# Mutating a nanobody against a cyclic nucleotide-binding protein

The target is a bacterial cyclic nucleotide-binding domain-containing protein.

Target sequence: MRGAPVKALQRVPLFADLTKREVQQIARLFKERRFSSGETVIKEGSGGAAFFVIESGEATVFIRGKKHTTLKPDDYFGEIALIDEGTRMATITATSALVCYGLTFWDFRPLVEANGVIGWKLLQRMAKMLRDTRKE

Starting nanobody, numbered sequentially along its chain: EVQLVESGGGLVQPGGSLRLSCAASGFTFSFYYMSWVRQAPGKGLEWIGRILTDGYTNYNPSLQSLVTISRDNSKNTLYLQMNSLRAEDTATYYCARHGLGISNLLDYWGQGTTVTVSS

Predicted starting complex, target first:
């Protein structure tokens, strides 16, 4: 199984300040996941911290039972969960055959703890993301 | 504060072309996916397409041949080029920023610019 495409990860705001080589290290930790139409990918309120990038197919996002959006190729979700191990804020259900790449908090944390350069860049990026949300 | 300001709307003849602009401020523009969405009078919202942080685009298949989305990160500006316009392209056109956490949620919208295609 190959890891996630490096280009797809470079588009995610959390990884924006990482070099290609650093992103490659993270990409190797991703695992391909396949879901059938109707299958739940993640459930609101559940534990578990995984980040997904969609390769093919579609999925629908529900928050408190209400449909909010459809996810399609190049979409991602759950990148914040790589950091905070919180509960899921949305239910995501495959609405077609779905192929995605997933990375768990538990696989991600050891890489970051062992690589202070990646860790520092992620901290700086999170600070910028925080400033972007607070300016509203 | 996050601001998105569309411009370039107006009256255009069928078959004509128009380029819309969206000036962005109050956030790091280059780090966000951006979308164009339109709403014809009395209709629901119709997603036109989006542009990713590296300039790659995803389009609504029904509109793909009529539109081109681009961005200039140095000017914090998003563009929509529309060609071969028809009466059914009459709508208010919005730019919108994609949020964090779930990449296809739009968290900030401009006020829109109105395009009227009429002979």
């Amino acid at each position: 199984m190959r890891g996630a495409p490096v280009k797809a990860l470079q588009r995610v705001p959390l990884f924006a300040d990482l070099t290609k080589r650093e992103v490659q290290q993270i990409a190797r930790l991703f695992k391909e996941r396949r879901f059938s139409s109707g299958e739940t990918v993640i459930k609101e309120g559940s534990g578990g911290a995984a980040f997904f990038v969609i390769e093919s197919g579609e999925a629908t996002v529900f928050i408190r039972g209400k449909k909010h959006t459809t996810l399609k190729p190049d979409d991602y979700f759950g990148e914040i969960a790589l950091i905070d191990e919180g509960t899921r804020m949305a239910t995501i259900t495959a609405t077609s055959a779905l192929v995605c790449y997933g990375l768990t908090f538990w696989d991600f944390r050891p890489l970051v703890e062992a690589n202070g350069v990646i860790g520092w860049k992620l901290l700086q990026r999170m600070a910028k993301m925080l400033r972007d949300t607070r300016k509203e | 504060e996050v601001q998105l300001v569309e411009s370039g709307g107006g009256l255009v003849q069928p078959g004509g072309s128009l380029r819309l602009s969206c000036a962005a401020s109050g956030f790091t523009f280059s780090f966000y996916y951006m979308s164009w969405v339109r709403q014809a009078p009395g209709k629901g919202l119709e997603w036109i397409g989006r542009i990713l942080t590296d300039g790659y685009t995803n389009y609504n298949p029904s509109l793909q041949s009529l539109v081109t989305i681009s961005r200039d990160n140095s000017k914090n500006t998003l563009y929509l080029q529309m060609n071969s316009l028809r009466a059914e392209d009459t709508a208010t056109y919005y730019c919108a920023r994609h949020g964090l956490g779930i990449s296809n949620l739009l968290d900030y919208w401009g006020q829109g610019t109105t395009v009227t295609v009429s002979s």

Every structure and change in binding described here is a computational prediction rather than a measurement.

## Glutamine in place of Leu52, lysine in place of Asn58

How do these mutations in the binder's CDR2 loop fare? They are predicted to destabilize the complex greatly, so the starting design remains the running best. Leu52 rests against target Arg11 and Asp74, and Asn58 hydrogen-bonds to that aspartate. The variant cannot be placed reliably, and neither mutation can be singled out.

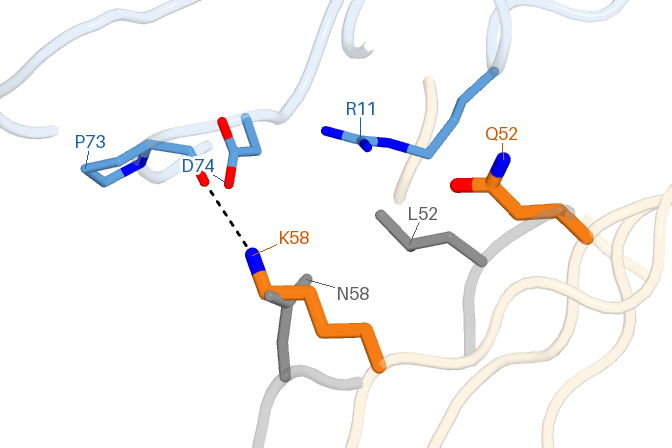
Gln52 and Lys58 near target Arg11, Pro73 and Asp74, with old side chains gray, new ones orange and target residues blue. Dashes in these pictures mark polar contacts in a single prediction; the discussion ignores those that don't recur across predictions.

## Phenylalanine in place of Tyr33, alanine in place of Gly99

What if CDR1 loses a hydroxyl and CDR3 gains a methyl? This pair is predicted to stabilize the complex and becomes the running best. Phe33 keeps Tyr33's contact with target Tyr76 but loses those with Arg11 and Asp74, while position 99 makes no steady contact either way. Binder Tyr32 and Asn58 also lose hydrogen bonds, so the contacts do not explain the gain.

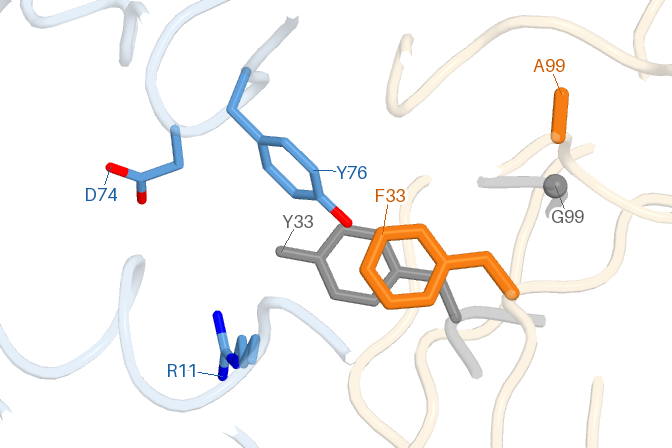
Phe33 and Ala99 with target Arg11, Asp74 and Tyr76.

## Alanine in place of Ile102, tyrosine in place of Leu105

What comes of shrinking one CDR3 side chain and enlarging another? Strong destabilization is predicted. Ile102 lies against target Val61, Leu71 and Phe77, and Leu105 against target Ile63, His68 and Thr69. Alanine may underfill a hydrophobic patch, or tyrosine may crowd its neighbors, but the variant's placement is uncertain.

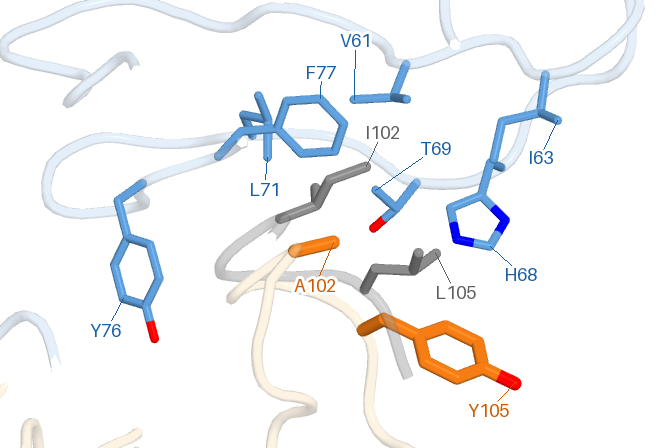
Ala102 and Tyr105 with target Val61, Ile63, His68, Thr69, Leu71 and Phe77.

## Arginine in place of Asn104

Does a long, positive side chain suit this CDR3 position? Arginine is predicted to destabilize the complex severely. Asn104 hydrogen-bonds to target Thr69 and the backbone of Thr70, whereas the variant finds no dependable fit. Arginine probably cannot reproduce the short amide's geometry.

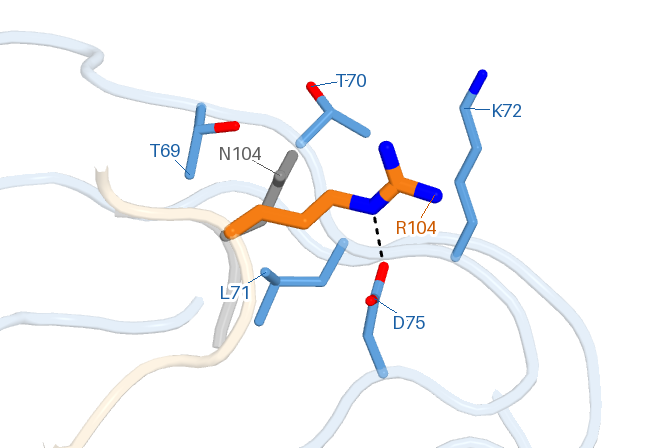
Arg104 with target Thr69, Thr70 and Asp75.

## Asparagine in place of Phe31, glutamine in place of Asn104

How about a polar residue in CDR1 with a longer amide in CDR3? The predicted complex is much less stable, with no clear binding arrangement. Phe31's ring, which leans on target Arg125 and Lys128, is gone, and glutamine may overshoot target Thr69 and Thr70. Either could be responsible.

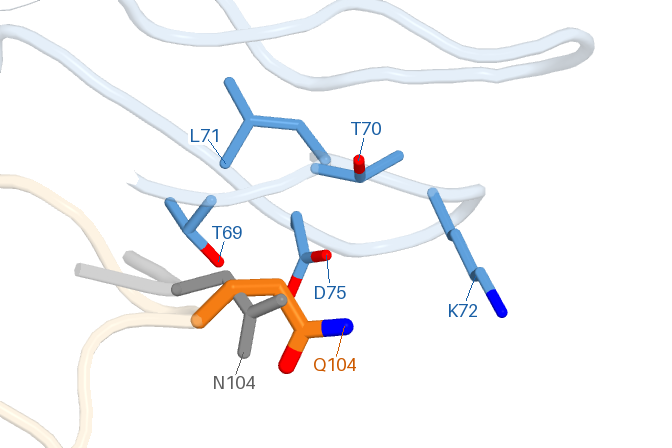
Gln104 with target Thr69, Thr70 and Asp75.

## Tryptophan in place of Phe33

What does a larger ring do in CDR1? It is predicted to stabilize the complex, and Trp33 joins Ala99 in the running best. Where Phe33 touches only target Tyr76, tryptophan also reaches Arg11 and Asp75 and hydrogen-bonds to the Arg11 backbone. Its broad surface and ring NH plausibly account for the gain.

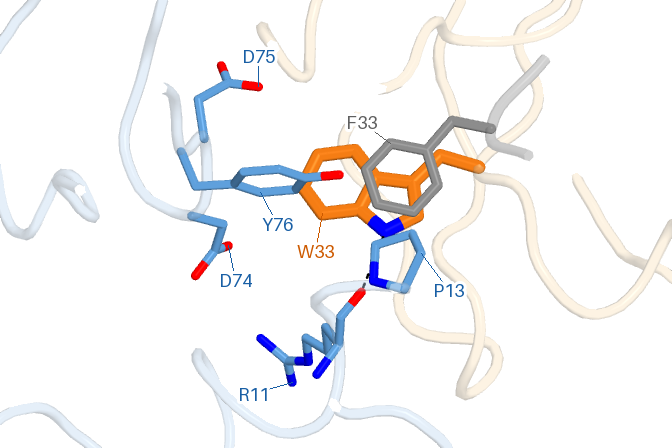
Trp33 with target Arg11, Asp75 and Tyr76.

## Asparagine in place of Asp54, alanine in place of Ser103

What happens when CDR2 sheds a charge and CDR3 a hydroxyl? The prediction is a large loss of stability. Asp54 forms a salt bridge with target Arg11, and Ser103 hydrogen-bonds to target Asp75 and the Tyr76 backbone. The variant has no trustworthy structure, but losing either side chain's polar interactions could be costly.

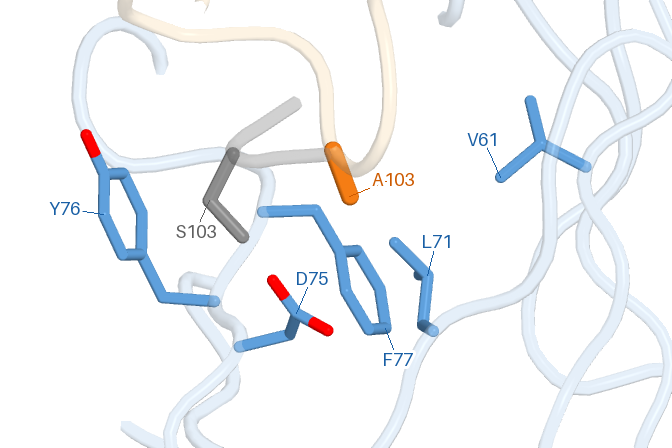
Ala103, laid onto the earlier design's pose, with target Asp75 and Tyr76.

## Tyrosine in place of Leu100

Does an aromatic ring at this CDR3 position make a difference? Predicted stability is essentially unchanged, and the running best keeps leucine. Both residues contact target Pro13 and Met129. Tyrosine adds a hydrogen bond to target Arg125, which may merely replace bonds to water.

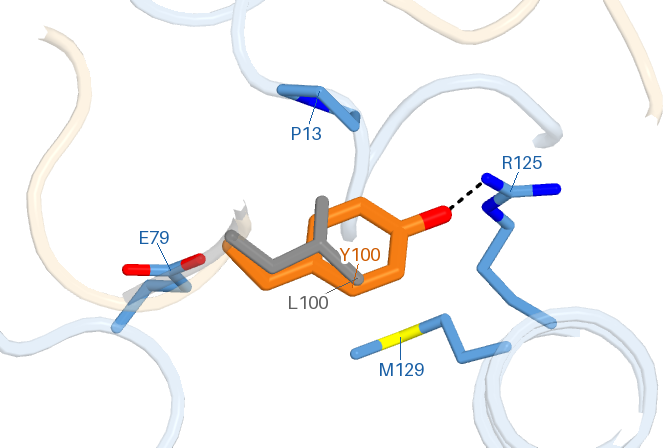
Tyr100 with target Pro13, Arg125 and Met129.

## Aspartate in place of Phe31, leucine in place of Ala99

How does an acid in CDR1 combine with more bulk in CDR3? Together they are predicted to destabilize the complex sharply, leaving the binder's position unresolved. Although target Arg125 and Lys128 are positive, Phe31 may serve by covering their hydrocarbon stems, which aspartate would do poorly. Ala99 only grazes target Tyr76, and leucine might not fit there.

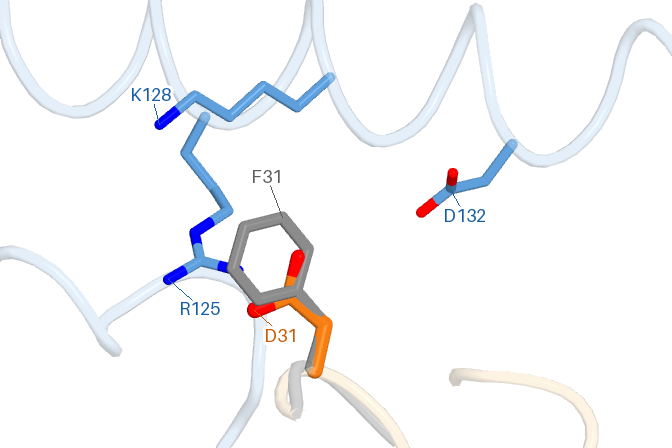
Asp31, laid onto the earlier design's pose, with target Arg125, Lys128 and Asp132.

## Serine in place of Trp33, aspartate in place of Ser103

What if CDR1 takes a small side chain and CDR3 an acidic one? Predicted stability falls steeply, and no convincing pose emerges. Serine is probably too small to span target Arg11, Asp75 and Tyr76 as tryptophan does. Asp103 could also repel target Asp75, the hydrogen-bond partner of binder Ser103.

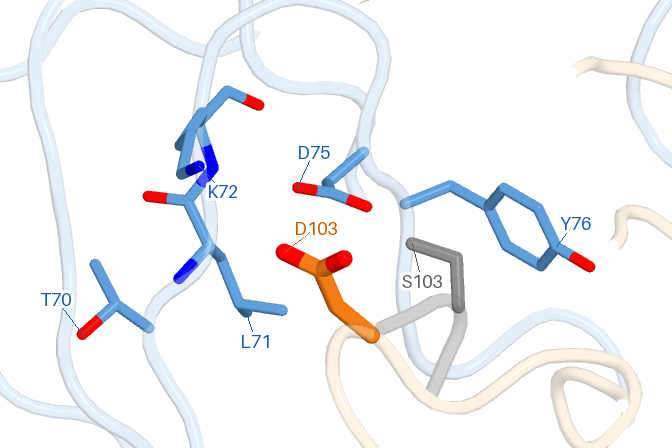
Asp103, laid onto the earlier design's pose, with target Asp75 and Tyr76.

## Glutamine in place of Trp33, phenylalanine in place of Leu100

What follows from removing a CDR1 ring and adding one in CDR3? The exchange is predicted to destabilize the complex greatly. Gln33 just brushes target Tyr76, losing tryptophan's packing and hydrogen bond. Phe100 keeps leucine's contacts with target Pro13 and Met129 and adds Glu79 and Ile80. Position 33 thus seems the likelier cause, though it is not isolated.

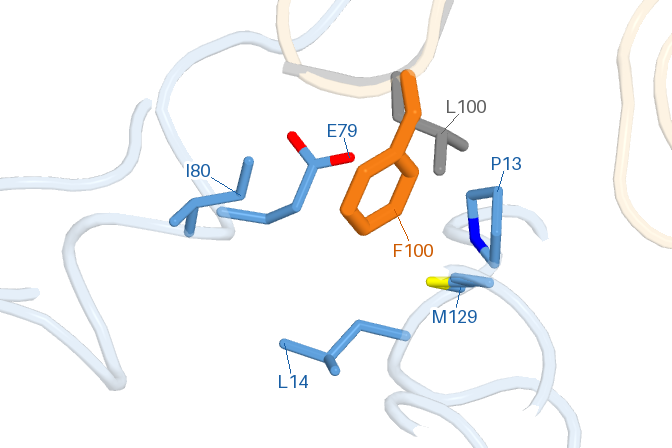
Phe100 with target Pro13, Glu79, Ile80 and Met129.

## Aspartate in place of Phe31, phenylalanine in place of Trp33

How does CDR1 fare with an acid and a smaller ring? A far less stable complex is predicted, with no settled orientation. The variant gives up the ring against target Arg125 and Lys128, along with tryptophan's bond to target Arg11. Phe33 is tolerated in an earlier running best, which casts suspicion on Asp31 or the combination.

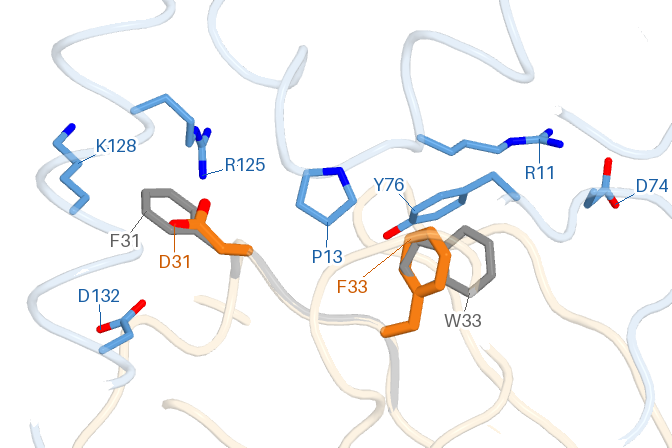
Asp31 and Phe33, laid onto the earlier design's pose, with target Arg11, Tyr76, Arg125 and Lys128.

## Asparagine in place of Thr28, glutamine in place of Trp33

Do two amides suit CDR1? They are predicted to destabilize the complex heavily, and their contacts cannot be assigned. Thr28 hydrogen-bonds to target Asp132 through both backbone and side chain. Asparagine may disturb that pairing, while glutamine again lacks tryptophan's broad face.

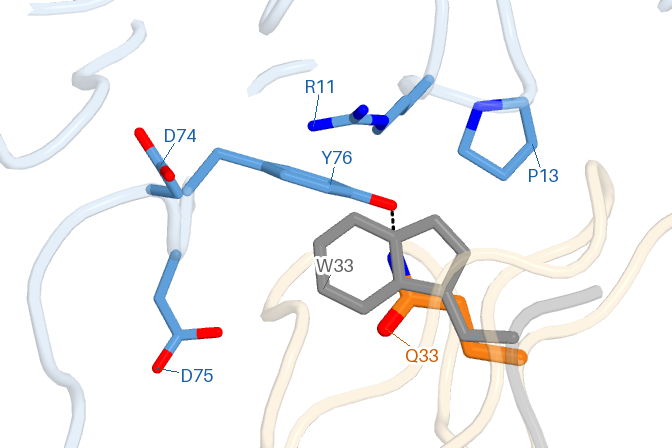
Gln33 with target Arg11, Asp75 and Tyr76.

## Histidine in place of Asn104

What does a polar ring do at this CDR3 position? Histidine brings a large predicted destabilization and leaves the binding geometry in doubt. Alongside the arginine and glutamine variants, this suggests that bonding to target Thr69 and Thr70 depends on asparagine's size and shape.

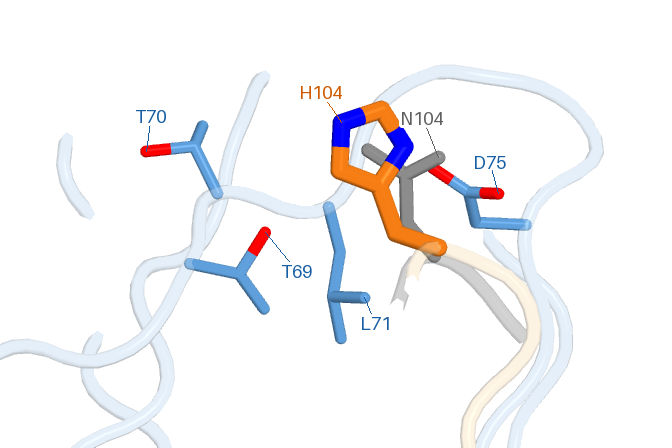
His104 with target Thr69, Thr70, Leu71 and Asp75.

## Tyrosine in place of Phe31, asparagine in place of Thr53

What if CDR1 gains a hydroxyl and CDR2 an amide? These mutations are predicted to stabilize the complex, and both are kept. Tyr31 still contacts target Arg125 and trades Lys128 for Ala16. Asn53 preserves threonine's hydrogen bond to the target's Arg11 backbone and also packs against that residue. Elsewhere, binder Arg97 gains a hydrogen bond to the backbone of target Asp132. Any of these changes may contribute.

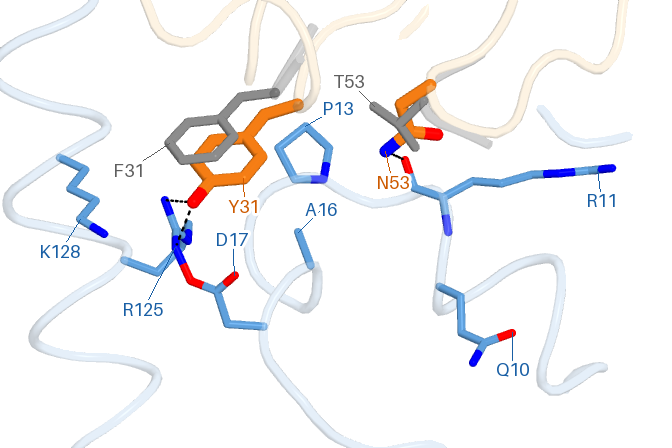
Tyr31 and Asn53 with target Arg11, Ala16, Arg125 and Lys128.

## The design with Tyr31, Trp33, Asn53 and Ala99

The overall best carries these four mutations and is predicted to form a far more stable complex than the starting nanobody.

Final sequence: EVQLVESGGGLVQPGGSLRLSCAASGFTFSYYWMSWVRQAPGKGLEWIGRILNDGYTNYNPSLQSLVTISRDNSKNTLYLQMNSLRAEDTATYYCARHALGISNLLDYWGQGTTVTVSS

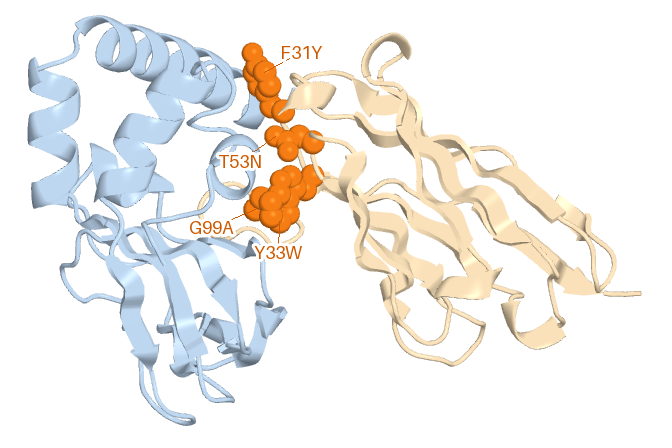
The whole final complex, with the target pale blue, the binder pale orange and the side chains that differ from the start as orange spheres.

## What this target wants from a binder

In CDR1, the predictions favor aromatic residues: tryptophan at 33 against target Arg11, Asp75 and Tyr76, and tyrosine or phenylalanine at 31 against target Arg125. Binder Phe27, Thr28 and Tyr32 meet target Asp132. In CDR2, the favored design surrounds target Arg11 with Leu52, Asn53, Tyr56 and the negatively charged Asp54.

In CDR3, the predictions favor keeping a small residue at 99, leucine or tyrosine at 100, and hydrophobic Ile102 and Leu105 against the target's strands. Short polar side chains, Ser103 and Asn104, supply hydrogen bonds to those strands.

The clearest thing to avoid is a larger residue at binder position 104. Replacing the rings at 31 or 33 with nonaromatic polar residues, or giving up Asp54 or Ser103, also looks unfavorable, though that evidence comes from paired mutations.